Client: The target is the BT-3987-like N-terminal domain-containing protein: MKNNLIMLLCVLLFISCKDDEQMQYAKIYFPLATWAEKSDFFIANFDYEKDTTFIIGTYCGGSIPVPQDVKVSIGLATDSLQKLQVKDPSFANYEVLPESSYEIIPSDMVTVIKKNTNRGDLQVIFRTTELDPAKRYVLPLCINSTSHYELAPQHSYLFFGIKKQ

The starting minibinder is: SKHDIIFPLDAPPAPISFKDGKVTNLGIPKMKDGKLPDAKDVKDYFSKSKGIEVSAKGDTVYIKTKDGEAKLKLAKADKKKKVLKVEVEDL

A model of the two together, with the target as the first chain:
Amino acid sequence: MKNNLIMLLCVLLFISCKDDEQMQYAKIYFPLATWAEKSDFFIANFDYEKDTTFIIGTYCGGSIPVPQDVKVSIGLATDSLQKLQVKDPSFANYEVLPESSYEIIPSDMVTVIKKNTNRGDLQVIFRTTELDPAKRYVLPLCINSTSHYELAPQHSYLFFGIKKQ
Amino acid sequence: SKHDIIFPLDAPPAPISFKDGKVTNLGIPKMKDGKLPDAKDVKDYFSKSKGIEVSAKGDTVYIKTKDGEAKLKLAKADKKKKVLKVEVEDL
């Protein structure tokens, strides 16, 4: 009886070690930032005559789908945006999106990459009909932390630019 | 009300969700063989769920649940940015 329990525990430990090896280079990032032309500044063309919800994801790029839930905490990156706009004037005409013009779900900005998946999502509801269509806006996002794995060296920021379609 | 919901093409399926009578989230069926889902695929996807009345006509899907009712229209995918837009009319 004791030997059978020890063998079961050893098998469980080997399973965990194999998952760790397959995930040792896994990184968390915004896939949408990889589509930006530069500086993780993604530009979306919205129809300002209707409100728009955009599903913004985080992704874990390991050898397998995540072997456990991964919590991803996302925050606002207003300081990093300001530095970018000073450095690159091509982004200087984007105004920070007013807080009254959007809602993020979940409101604590923590998404979960579920076990056996690769992606966890936030919903951003843009009240686009309340925006000035002559202006461009930006929602600056970053990954603050994750419960597992490391942030990618690139694409852990997402400057979500909005302009009139 | 009319509004858009924009998904990455690789988003996992999700149930339809309402807040105050407005659709706030939905999943779409996964692409198969590089083909985008059409209205029939979306109807078939939701028909598997209990408590959802769904029908399709042309490019439009009608959905009725206890939490809300909506028309969904599958708009043109932007394959360059790998997103799909769904046009929603809350009823």

Consultant: Every structure and outcome here is predicted; none is measured.

Client: Binder Lys19 forms a salt bridge with target Glu103, while Thr24 grazes target Thr53 and Gln123, and Val83 grazes target Phe54. Should Lys19Gln, Thr24Ile and Val83Phe together be avoided?

Consultant: Yes, predicted binding drops, so the start remains the running best. No reliable pose emerges. Losing the charge pair or adding a bulky ring could be responsible.

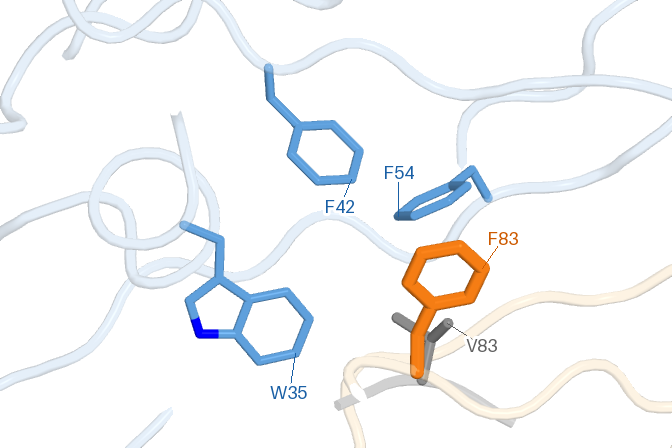
Val83Phe with target Trp35, Phe42 and Phe54, showing the old side chain in gray, the new in orange and target residues in blue. In every panel, a dashed line is a polar contact in that particular model; the text follows the consensus of the predictions, so the two can differ.

Client: Binder Asn25 rests on target Gln123, Lys71 has no steady partner, and loop residue Lys81 meets target Phe42 and hydrogen-bonds to target Ile43's backbone. Does the Asn25Asp, Lys71Arg and Lys81Asn variant bind more tightly?

Consultant: No, modelled binding is weaker and the placement uncertain. Asparagine may be too short to replace that lysine, though no edit is isolated.

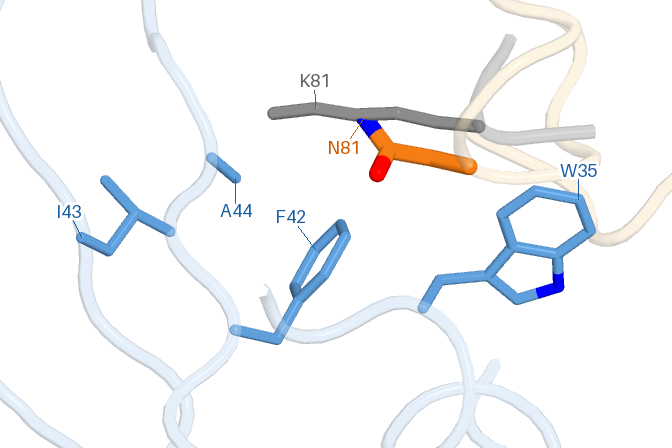
Lys81Asn with target Trp35, Phe42, Ile43 and Ala44.

Client: Binder Lys2 brushes target Lys50 and Asp51, and Lys82 lies against target Trp35. Is the effect of Lys2Pro with Lys82Glu positive, negative or null?

Consultant: Negative for predicted affinity, with no dependable pose. Proline could distort the binder's first strand, or glutamate could suit the tryptophan ring less well than lysine.

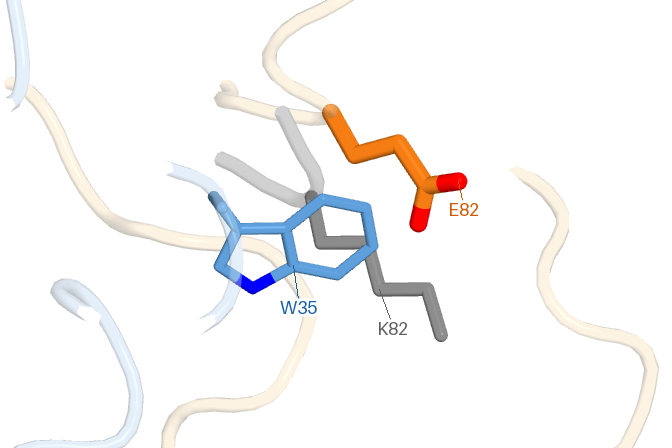
Lys82Glu with target Trp35.

Client: Would Lys19Arg with Val83Leu strengthen the grip? The old residues pair with target Glu103 and skim target Phe54, respectively.

Consultant: Yes, predicted binding strengthens greatly, making this the running best. Binder Arg19 keeps the salt bridge, and Leu83 packs against target Phe54. Target Trp35 now meets binder Lys80 and Lys81 instead of Lys82, and Lys81 loses its hydrogen bond to target Ile43. Leucine's longer reach plausibly improves hydrophobic packing, but either edit could contribute.

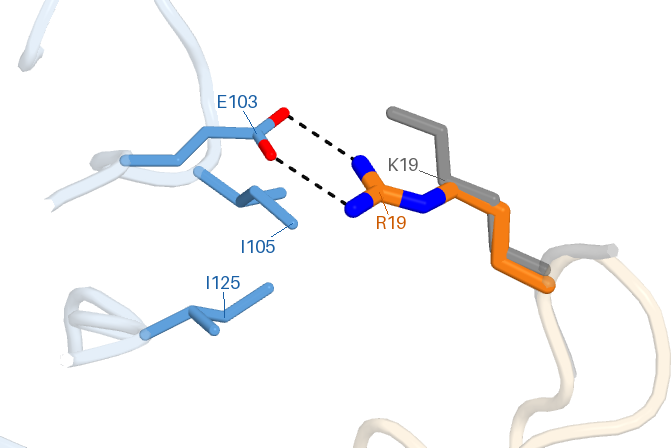
Lys19Arg with target Glu103, Ile105 and Ile125.

Client: Binder Lys85, in strand seven, only just reaches target Gln165. Gain, loss or no change from Lys85Glu?

Consultant: A large predicted loss, without a trustworthy pose. So faint a contact doesn't explain it.

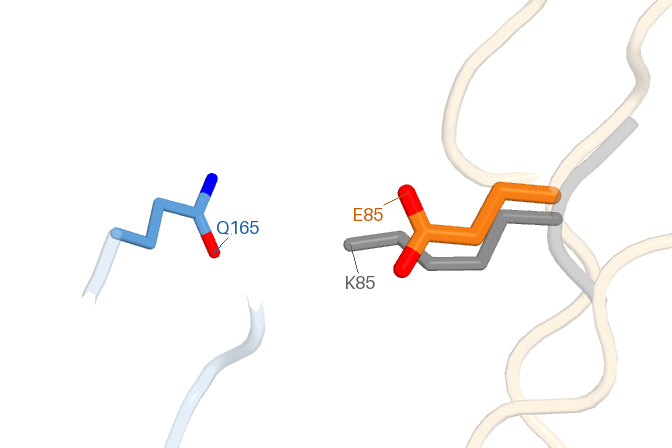
Lys85Glu laid onto the earlier design's pose, with target Gln165.

Client: Binder Phe7, in the first strand, sits against target Ile55. Should I prioritize Phe7Pro?

Consultant: No, expected binding falls sharply, and no clear pose remains. That strand pairs with a target strand through backbone hydrogen bonds, an arrangement that proline's constrained backbone probably disturbs.

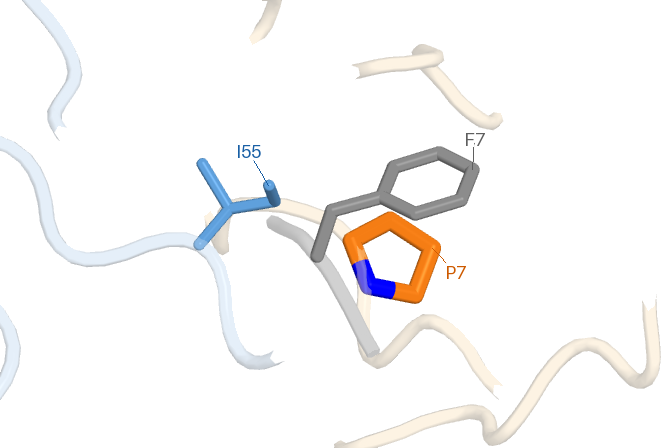
Phe7Pro with target Ile55.

Client: Binder loop residue Asp10 forms a salt bridge with target Arg119, and Lys85 grazes target Gln165. Should Asp10Gln with Lys85Leu be avoided?

Consultant: Yes, computed binding drops steeply, leaving the pose unresolved. Neutralizing the aspartate may matter, but so may replacing binder Lys85 again.

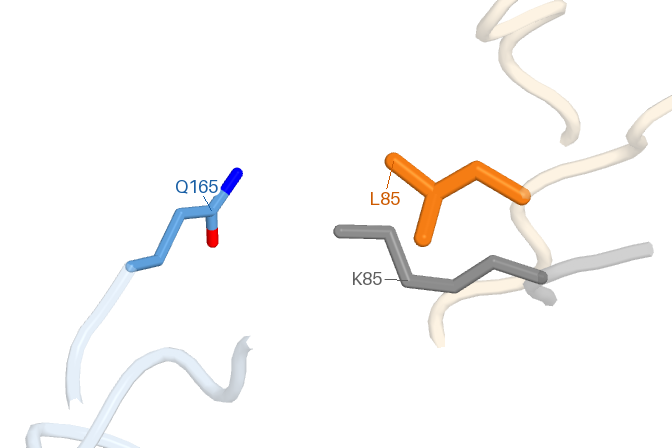
Lys85Leu laid onto the earlier design's pose, with target Gln165.

Client: Binder Lys81 lies against target Trp35 and Phe42, and Glu87 brushes target Lys50. Does the Lys81Ala and Glu87Asp variant bind more tightly than the running best?

Consultant: No, predicted binding is far weaker. Binder Asp87 gains a salt bridge to target Lys50, but Ala81 loses target Trp35 and scarcely reaches Phe42. Binder Asp10 and Asn25 lose their partners, and Asp4 nears the like-charged target Asp47. Alanine is probably too small to cover the aromatic patch, though both edits may shift the fit.

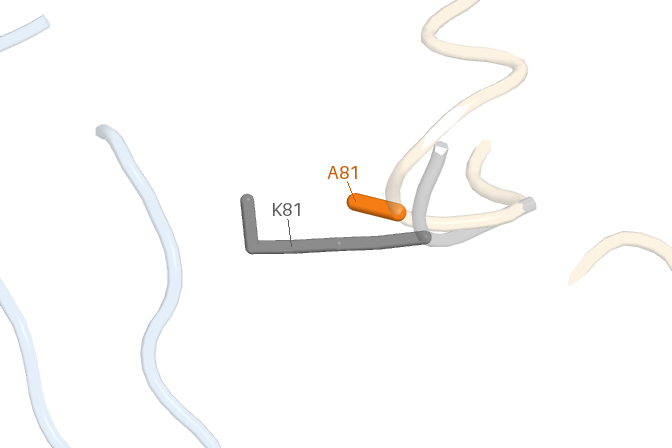
Lys81Ala, with the old binder laid onto the new pose and no target residue close enough to draw.

Client: Binder Asp4 packs and forms a salt bridge with target Lys50, while its backbone pairs with target Asp51 and Thr53. Is Asp4Tyr positive, negative or null for affinity?

Consultant: Strongly negative in the prediction, with no settled pose. A bulky, neutral ring cannot supply the charge pairing that likely helps anchor this strand.

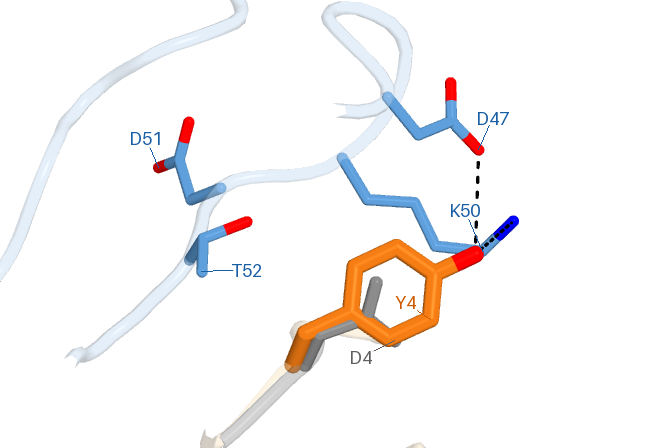
Asp4Tyr with target Asp47, Lys50, Asp51 and Thr52.

Client: Would Lys81Ile strengthen the grip where the binder's lysine meets target Trp35 and Phe42?

Consultant: No, modelled binding stays roughly where it is, so the running best keeps lysine. Isoleucine touches both rings too, suggesting that lysine's hydrocarbon stretch matters more here than its charge.

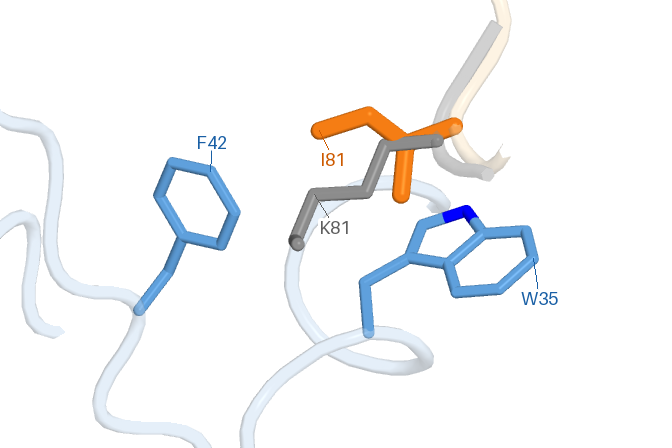
Lys81Ile with target Trp35 and Phe42.

Client: Binder His3 contacts target Asp51, and Leu83 contacts target Phe54. Binder Ile6 nestles against target Thr52 and Phe54, with backbone bonds to Thr53 and Ile55. Gain, loss or no change from His3Leu, Ile6Leu and Leu83Ile?

Consultant: A large computed loss, with no credible placement. Leucine and isoleucine are equal in size but branch differently, so shape may matter around target Phe54. Losing the histidine could equally be responsible.

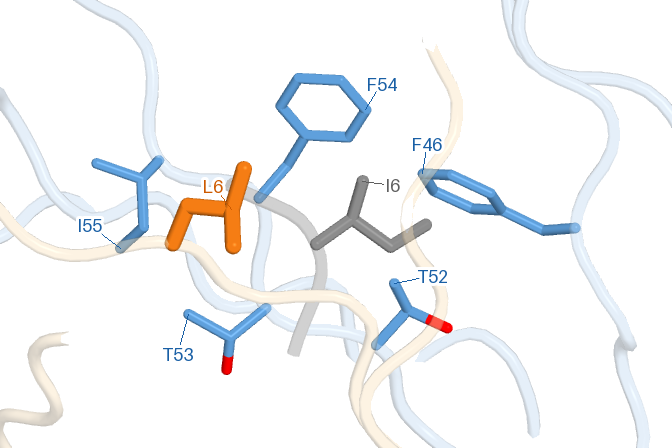
Ile6Leu laid onto the earlier design's pose, with target Phe46 and Thr52 through Ile55.

Client: Binder Ile5 now rests on target Thr53, Ala11 skims target Arg119 and Asp121, and Glu87 brushes target Lys50. Should I prioritize Ile5Val, Ala11Leu and Glu87Asp together?

Consultant: No, predicted binding falls a long way, and the new contacts are uncertain. Shortening two strand side chains or crowding the loop could each hurt.

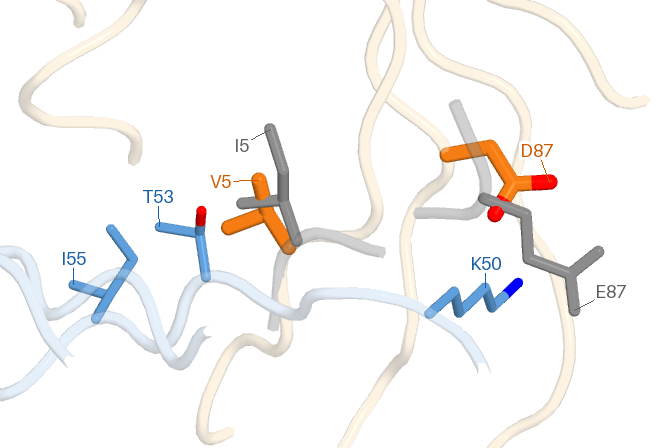
Ile5Val and Glu87Asp with target Lys50, Thr53 and Ile55.

Client: Back to binder Asp4, the salt-bridge partner of target Lys50. Should Asp4Gln be avoided?

Consultant: Yes, expected binding drops heavily. Glutamine keeps the backbone pairing and adds packing and a hydrogen bond with target Thr52, but target Lys50 pairs with binder Glu87 instead. Target Ile55 gains binder Ile5 and loses Pro8. Together with the tyrosine result, this suggests that the negative charge is needed at binder position 4 itself.

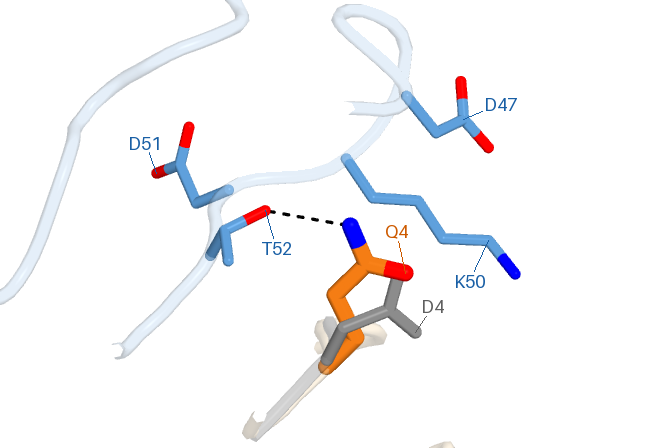
Asp4Gln with target Asp47, Lys50, Asp51 and Thr52.

Client: Binder Ala11 lightly touches target Arg119 and Asp121, and Leu83 sits on target Phe54. Does the Ala11Asp and Leu83Lys variant bind more tightly?

Consultant: No, modelled binding is much weaker, with no convincing pose. Burying a charge in a hydrophobic patch is probably costly, though the new aspartate might also repel target Asp121.

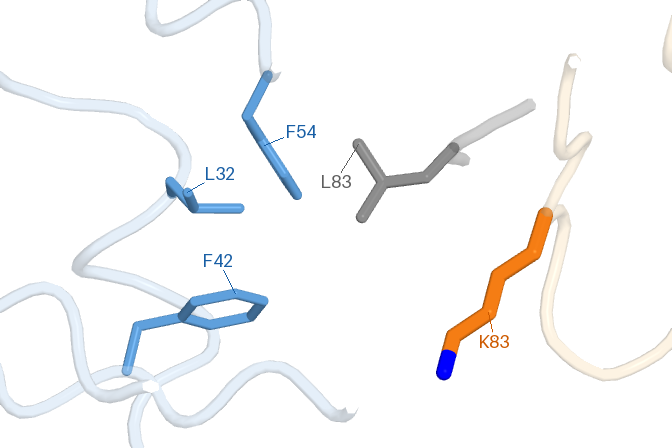
Leu83Lys laid onto the earlier design's pose, with target Leu32, Phe42 and Phe54.

Client: Binder Phe7 leans on target Ile55. Is the effect of Phe7Leu positive, negative or null?

Consultant: Positive for predicted affinity, and the edit joins the running best. Leucine touches the same target residue, so the contacts alone don't explain the gain. It may fit more comfortably than the ring while preserving the strand, as proline likely cannot.

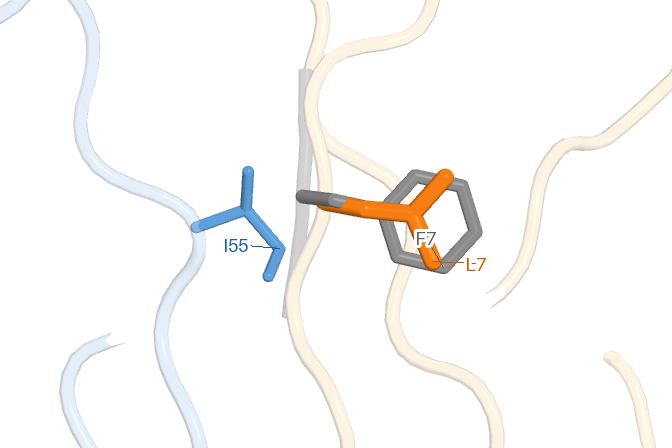
Phe7Leu with target Ile55.

Client: Binder Arg19 pairs with target Glu103, while binder Pro15, in strand two, and Ser49, in a loop, lack steady target contacts. Would Pro15Lys, Arg19Lys and Ser49Leu strengthen the grip?

Consultant: Yes, predicted binding strengthens, and all three carry forward. Binder Lys19 keeps the salt bridge, Lys15 grazes target Asp121, and Leu49 finds no steady partner. Binder Thr24 gains packing with target Ile105, although Pro12 leaves target Arg119 and Asp4 approaches target Asp47. Removing a strand proline may let the binder settle differently, but no single edit can take the credit. The return to lysine at 19 hints that arginine is dispensable.

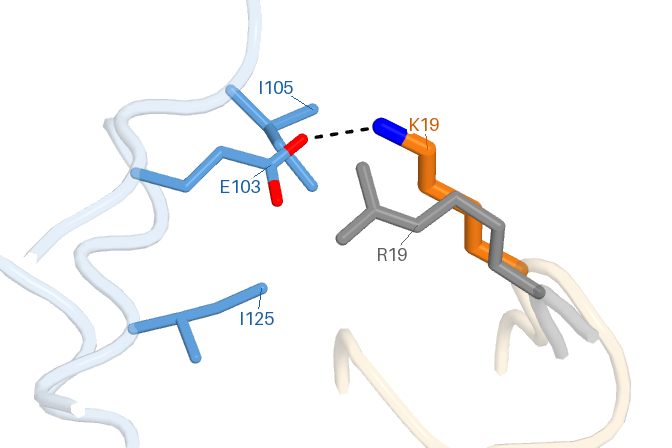
Arg19Lys with target Glu103, Ile105 and Ile125.

Client: In strand three, binder Thr24 and Asn25 rest on target Ile105 and Gln123, respectively. Gain, loss or no change from Thr24Leu with Asn25His?

Consultant: A predicted loss, so neither is kept. Both positions lose steady contact, and binder Lys19 loses its salt bridge. Binder Lys2 gains contact with target Lys50, and His3 with target Thr52 and the Thr53 backbone, apparently without compensating. The larger side chains may push strand three away.

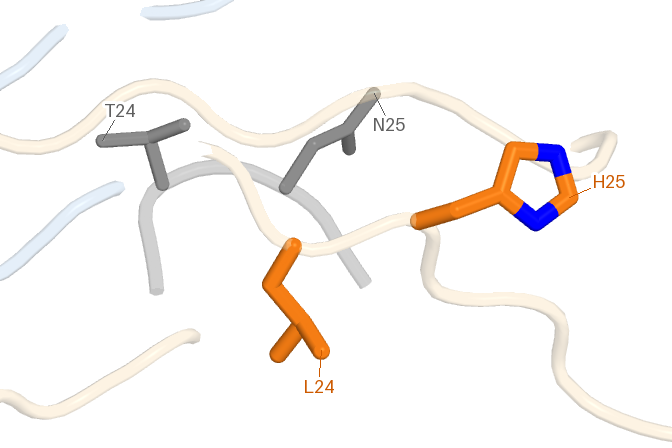
Thr24Leu and Asn25His, with the old binder laid onto the new pose and no target residue close enough to draw.

Client: Which design is best overall?

Consultant: The one carrying Phe7Leu, Pro15Lys, Ser49Leu and Val83Leu. It has a confidently modelled interface and is predicted to bind far better than the start: SKHDIILPLDAPPAKISFKDGKVTNLGIPKMKDGKLPDAKDVKDYFSKLKGIEVSAKGDTVYIKTKDGEAKLKLAKADKKKKLLKVEVEDL

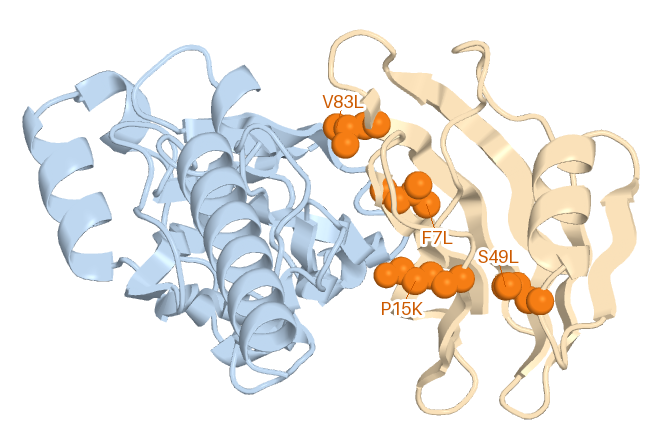
The final complex, with the target pale blue, the binder pale orange and side chains that differ from the start as orange spheres.

Client: What does this target want from a binder?

Consultant: The predictions favor a first strand that pairs its backbone with target Asp51, Thr53 and Ile55. On it, they favor aspartate at binder position 4, facing target Lys50, followed by hydrophobic Ile5, Ile6, Leu7 and Pro8 covering target Phe46, Phe54 and Ile55.

They also favor leucine at binder position 83, against target Leu32 and Phe54, and enough hydrocarbon at 81, from lysine or isoleucine, to meet target Trp35 and Phe42. Elsewhere, the preferred designs keep a positive charge at binder position 19 for target Glu103, and compact residues at 24 and 25 for target Ile105 and Gln123.

In the binder, they argue against proline at 7, a neutral replacement at 4 and glutamate at 85, although that last effect is unexplained. A charge at 83, alanine at 81 and extra bulk at 24 and 25 also look unfavorable, with less certainty because those edits never appear alone.